The target was a DUF86 domain-containing protein.

Target sequence: MTSTTILEATEKLDQFIHVLDDLYWESSQMEHKDILHNLARNLTDELIELHKVSIQDGHFKYEPISEQLRTISPQLAWLGDNLSMVARRTRTFSDAQPMVREIQMLIN

Starting minibinder sequence: MSEREIYEKLLEAFRRLGIENVSVRDLKIAAIAAKDIVESGRDGPYYALVRAGDDRYRVYLYREEDGIRIEVRR

Every structure and outcome here was computationally predicted, and none was checked in the lab.

The first candidate carried A33E and Y47S, and the binder ended up with far worse predicted binding. Binder A33, in helix 2, had grazed target I48, H51 and K52. Y47, in strand 1, had rested against target L7 and I55 while its backbone hydrogen-bonded to H51. The variant had no reliable pose, so the damage could have come from the new charge, the lost ring or both.

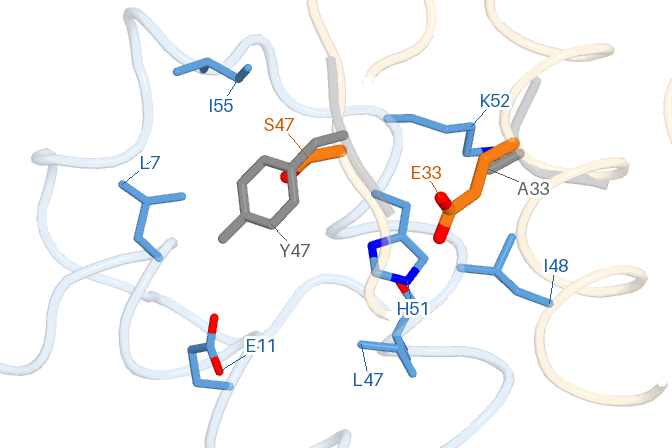
Y47S and A33E are overlaid on the earlier pose near target L7, I48, H51, K52 and I55, with old side chains gray, new ones orange and target residues blue. These views use one predicted model apiece and draw its polar contacts as dashes; the description keeps to bonds found in a majority of the models.

Here was the deal with the A33E and Y47W variant: it was predicted to bind far worse than the start. Again the binder could not be placed with confidence, although position 47 stayed aromatic. That cast suspicion on the shared glutamate, perhaps too large and charged for the spot beside target I48, but A33E was never tried alone.

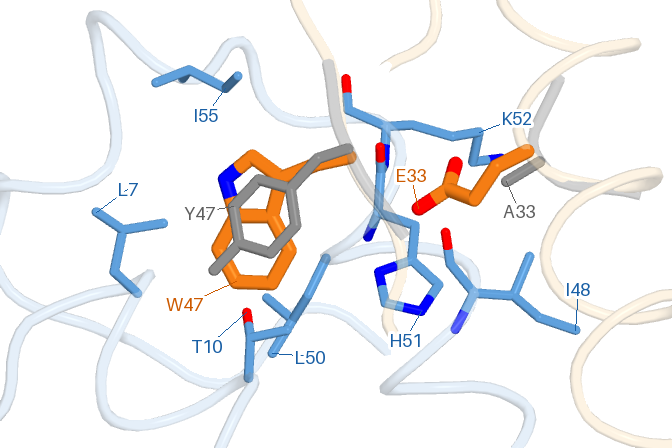
Y47W and A33E are overlaid on the earlier pose near target L7, T10, I48, H51 and I55.

I32A with D36I left the binder far weaker in the prediction. In helix 2, binder I32 had leaned on target I48, and D36 had formed a salt bridge with target K52. Trimming a hydrophobic contact and removing a charge partner could each have hurt, but no dependable pose emerged to show how. The starting design remained the current lead.

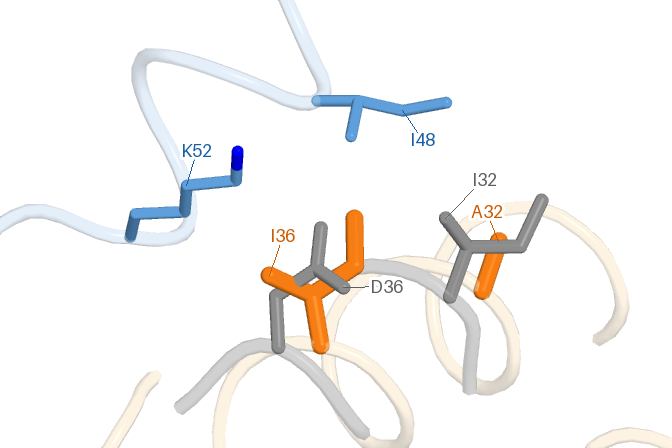
D36I and I32A are shown with target I48 and K52.

For R56L, the predicted binding outlook was positive, and it became the current lead. Binder R56, in strand 2, had formed salt bridges with target E11 and D14, whereas leucine only brushed D14. Elsewhere, binder R25 gained a hydrogen bond to target T44 and L49 reached target H51, while the Y47 backbone lost its bond to H51. Exposed salt bridges often barely repay the cost of shedding water, so these may have been worth less than the adjusted fit.

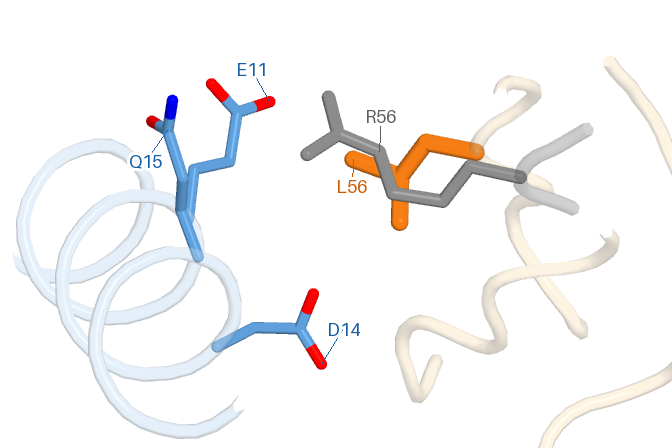
R56L is shown with target E11, D14 and Q15.

As for D26S with P45V, the binder ended up with far better predicted binding, and both mutations were carried forward. Binder D26, in helix 2, had hydrogen-bonded to target H18 but sat near the similarly negative target D14. Serine kept the bond without the charge. In strand 1, V45 preserved proline's packing and backbone pairing with target I55. Relief of repulsion was a plausible explanation, as was valine's preference for strands, and their shares could not be separated.

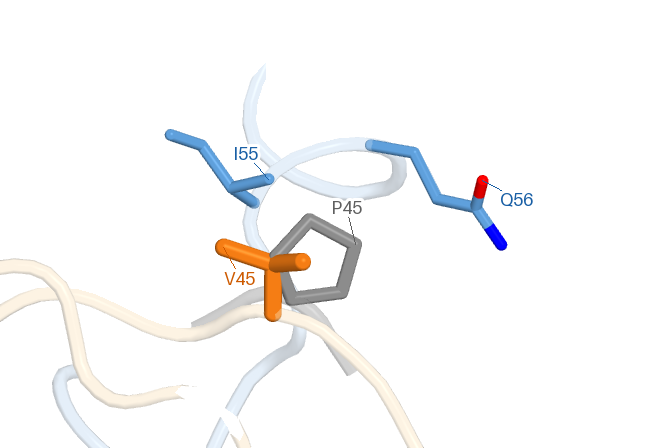
P45V is shown with target I55 and Q56.

The story with I29F and A33S was that predicted binding fell far below the current lead's. Binder I29, in helix 2, had nestled among target T44, L47 and I48, with A33 lightly touching I48, H51 and K52. No trustworthy pose remained. A rigid phenyl ring may have been too bulky for that patch, though the serine could also have contributed.

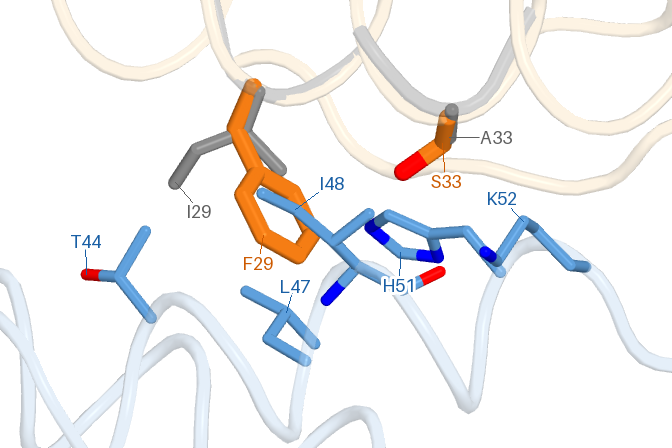
I29F and A33S are overlaid on the earlier pose near target T44, L47, I48, H51 and K52.

R25H left the design a weaker predicted binder. From helix 2, binder R25 had lain along target I17 and D21, forming a salt bridge with D21 and a hydrogen bond to T44. Histidine only skimmed I17 and T44. Being shorter and mostly neutral, it probably lacked both the reach and the charge for the job.

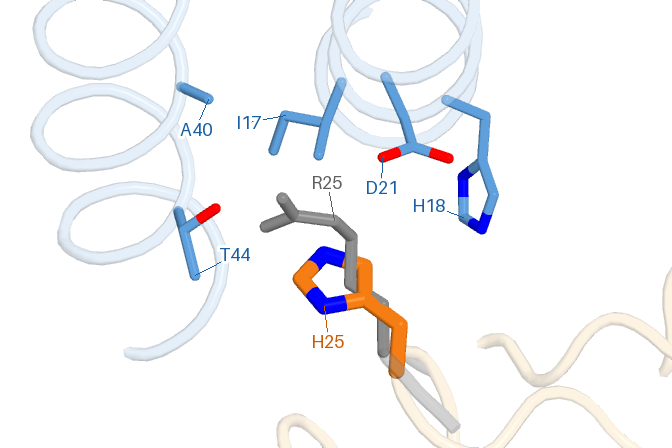
R25H is shown with target I17, H18, D21, A40 and T44.

With A33T, the computed binding outlook was neutral, so the current lead kept alanine. Threonine settled against target H51, binder S23 gained a hydrogen bond to target H18, and binder R42 engaged target K52. In exchange, the binder lost the D36 salt bridge and I37 packing with K52, plus the A48 contact with H51. These changes apparently cancelled, and position 33 evidently had room for a small polar side chain.

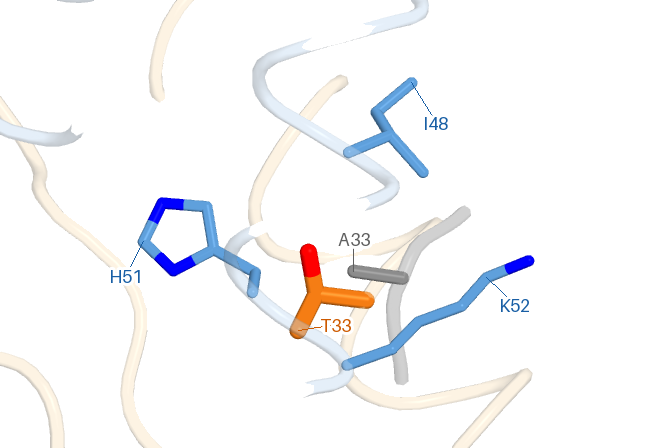
A33T is shown with target I48, H51 and K52.

As for S23H with R25Q, modelled binding ended up worse. Binder position 23, in a loop, made only glancing contact with target H18 before and after. Glutamine at 25 stayed near target I17, D21 and T44 but gave up arginine's salt bridge, hydrogen bond and close packing. Given the R25H result, that was the likelier cause, and a closer fit of binder A33 against target H51 did not make up for it.

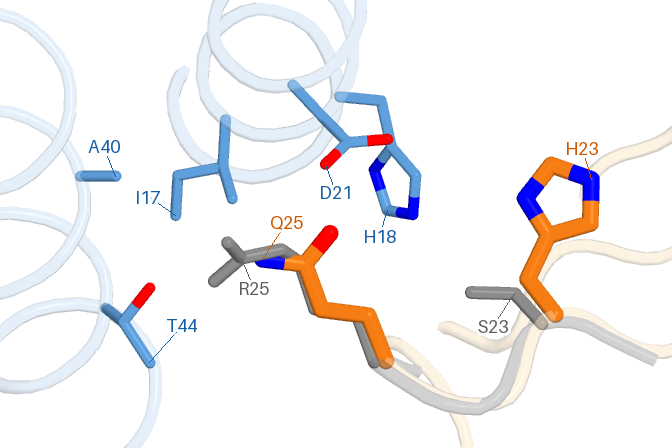
R25Q and S23H are shown with target I17, H18, D21 and T44.

Here was the deal with I32R and Y47M: the candidate was predicted to bind better, and it became the current lead. Binder R32 still lay against target I48, as arginine's long aliphatic stem allows. M47 kept the backbone hydrogen bond to target H51, which Y47 had regained by then, but dropped the ring's packing against target L7 and I55. Binder S23 also picked up a hydrogen bond to target H18. The contacts did not clearly explain the gain or assign it to either mutation.

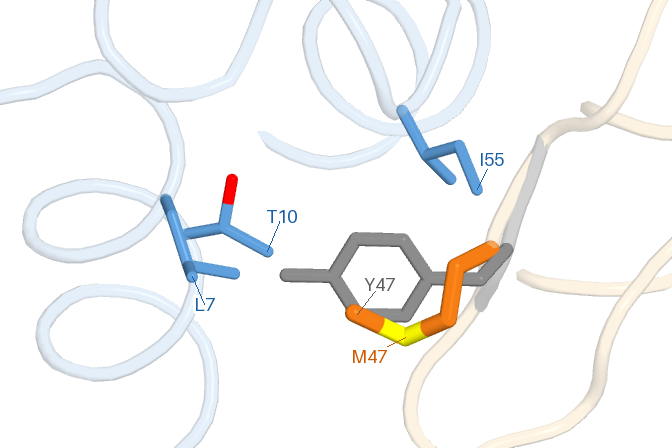
Y47M is shown with target L7, T10 and I55.

R51H with D54E left the design an equally good binder by prediction, and neither was kept. Binder R51, in strand 1, had formed a salt bridge with target D14 and rested on H18. Histidine touched both and hydrogen-bonded to D14, which seemed a fair substitute. Binder loop position 54 had no lasting target contact in either form.

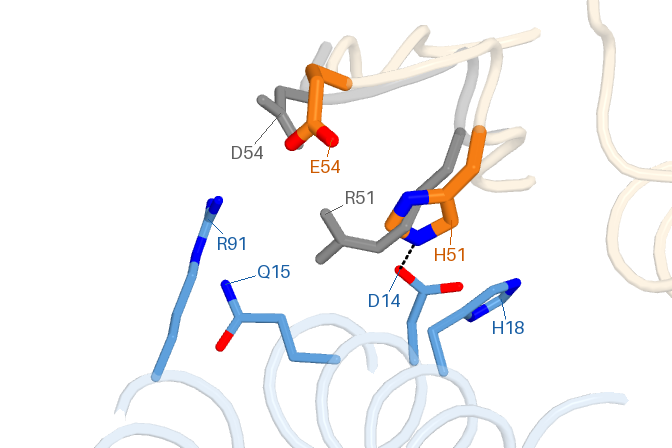
R51H and D54E are shown with target D14, Q15, H18 and R91.

For Y46L with D54G, the predicted binding outlook was negative. Binder Y46, in strand 1, had spread across target K52, V53 and S54, whereas leucine sat against target H51. Binder V45 lost its backbone pairing with target I55, the M47 backbone switched from target H51 to S54, and binder D36 came near the like-charged target E49. Since binder position 54 stayed out of contact, losing the tyrosine was the more probable cause.

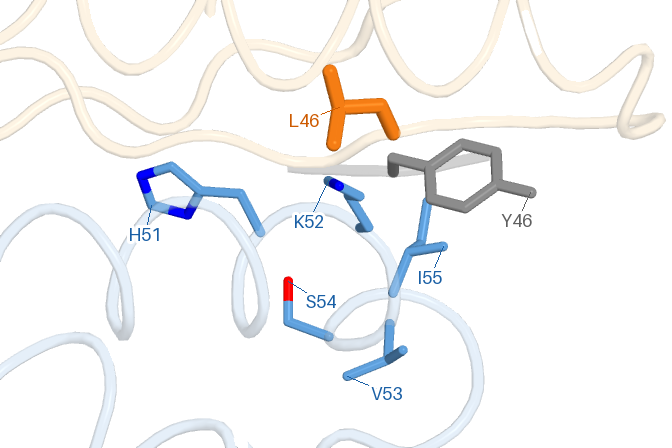
Y46L is shown with target H51, K52, V53, S54 and I55.

As for R32V, the binder was predicted to bind about as well as before, and R32 stayed. Valine also covered target I48, though binder M47 lost its backbone bond to target H51. Position 32 therefore seemed to need some aliphatic surface more than a charge, which hinted that Y47M had mattered more in the earlier pair.

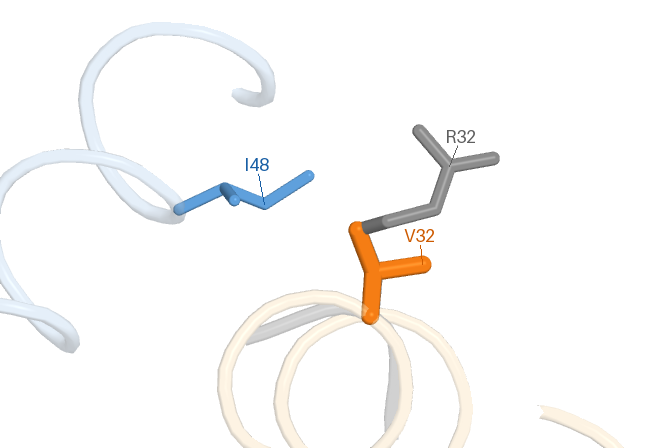
R32V is shown with target I48.

The story with the R25Q and M47P variant was worse predicted binding. Binder Q25 again made only faint contact around target D21 and T44. Proline at 47 touched target I55 but lost the backbone hydrogen bond to H51. Proline has no amide hydrogen and often distorts strands, but R25Q had already appeared in a weaker candidate, so the proline's own cost was unclear.

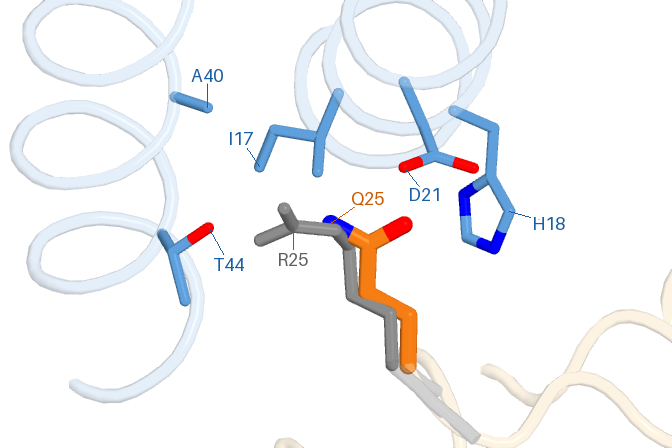
R25Q is shown with target I17, H18, D21 and T44.

N21K with R63V left predicted binding about the same, and the current lead was unchanged. Neither binder position, 21 in a loop or 63 in strand 2, touched the target consistently before or after. The M47 backbone bond to target H51 disappeared again without a clear penalty, suggesting that it was dispensable.

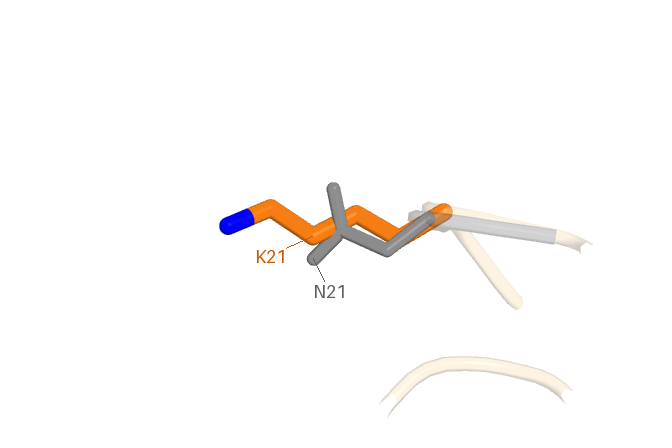
N21K is shown, with no target residue near enough to draw.

For I29T with L49A, the modelled binding outlook was negative. Binder T29 held on to target L47 but no longer covered T44 or I48. In strand 1, L49 had spanned target T10, E11, D14 and H51, while alanine reached only D14. Both mutations removed hydrophobic surface, and new packing by binder S23, A33 and M47 apparently could not compensate.

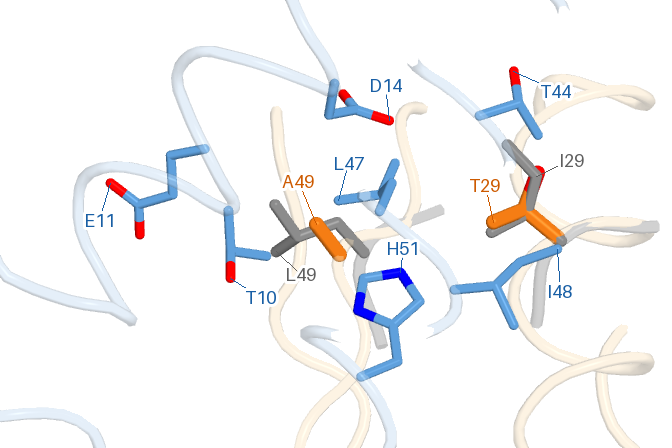
L49A and I29T are shown with target T10, E11, D14, T44, L47, I48 and H51.

As for Y46V, the binder ended up with far worse predicted binding. Like leucine, valine met target H51 instead of K52, V53 and S54, and binder V45 again lost its backbone pairing with target I55. Extra packing by binder M47 and R51 did not rescue it. This mutation isolated position 46, suggesting that the tyrosine helped hold strand 1 in place against the target loop.

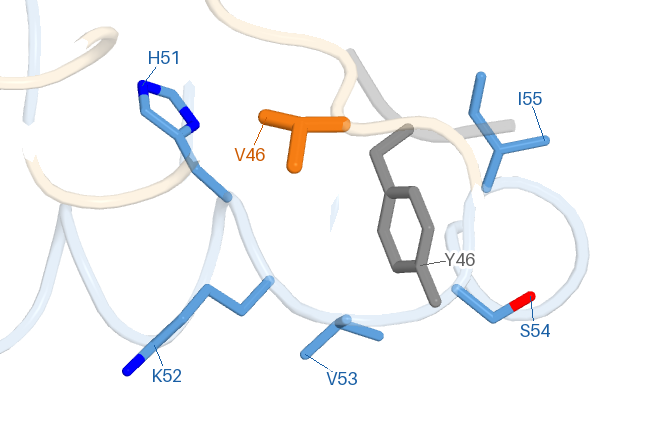
Y46V is shown with target H51, K52, V53, S54 and I55.

The best design overall combined D26S, I32R, P45V, Y47M and R56L. It had a confidently modelled interface and was predicted to bind far better than the start.

Final sequence: MSEREIYEKLLEAFRRLGIENVSVRSLKIAARAAKDIVESGRDGVYMALVRAGDDLYRVYLYREEDGIRIEVRR

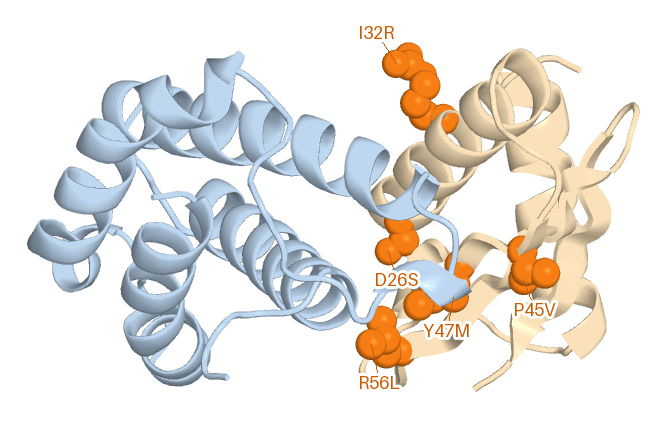
The final complex is shown with the target pale blue, the binder pale orange and the mutated side chains as orange spheres.

On binder helix 2, the predictions favored arginine at 25 to reach target D21 and T44, and isoleucine at 29 for the patch around target L47 and I48. The best design also had a neutral hydrogen-bonding residue at 26 facing target H18 and an aspartate at 36 opposite target K52, though neither position was changed alone. Position 32 accepted arginine or valine against target I48, and 33 accepted alanine or threonine.

On binder strand 1, they favored tyrosine at 46 across target K52 to S54, backbone pairing from 45 to target I55, and probably a full-sized hydrophobe at 49. Position 47 did not need a ring, and 51 could meet target D14 with arginine or histidine. On strand 2, leucine was preferred at 56 despite the lost salt bridges.

The clearest things to avoid were shortening R25 and replacing Y46 with a smaller aliphatic residue. On the weaker evidence of paired mutations, the predictions also disfavored acids at binder positions 26 and 33, a bulky or polar residue at 29, and trimming 32 or 49 to alanine.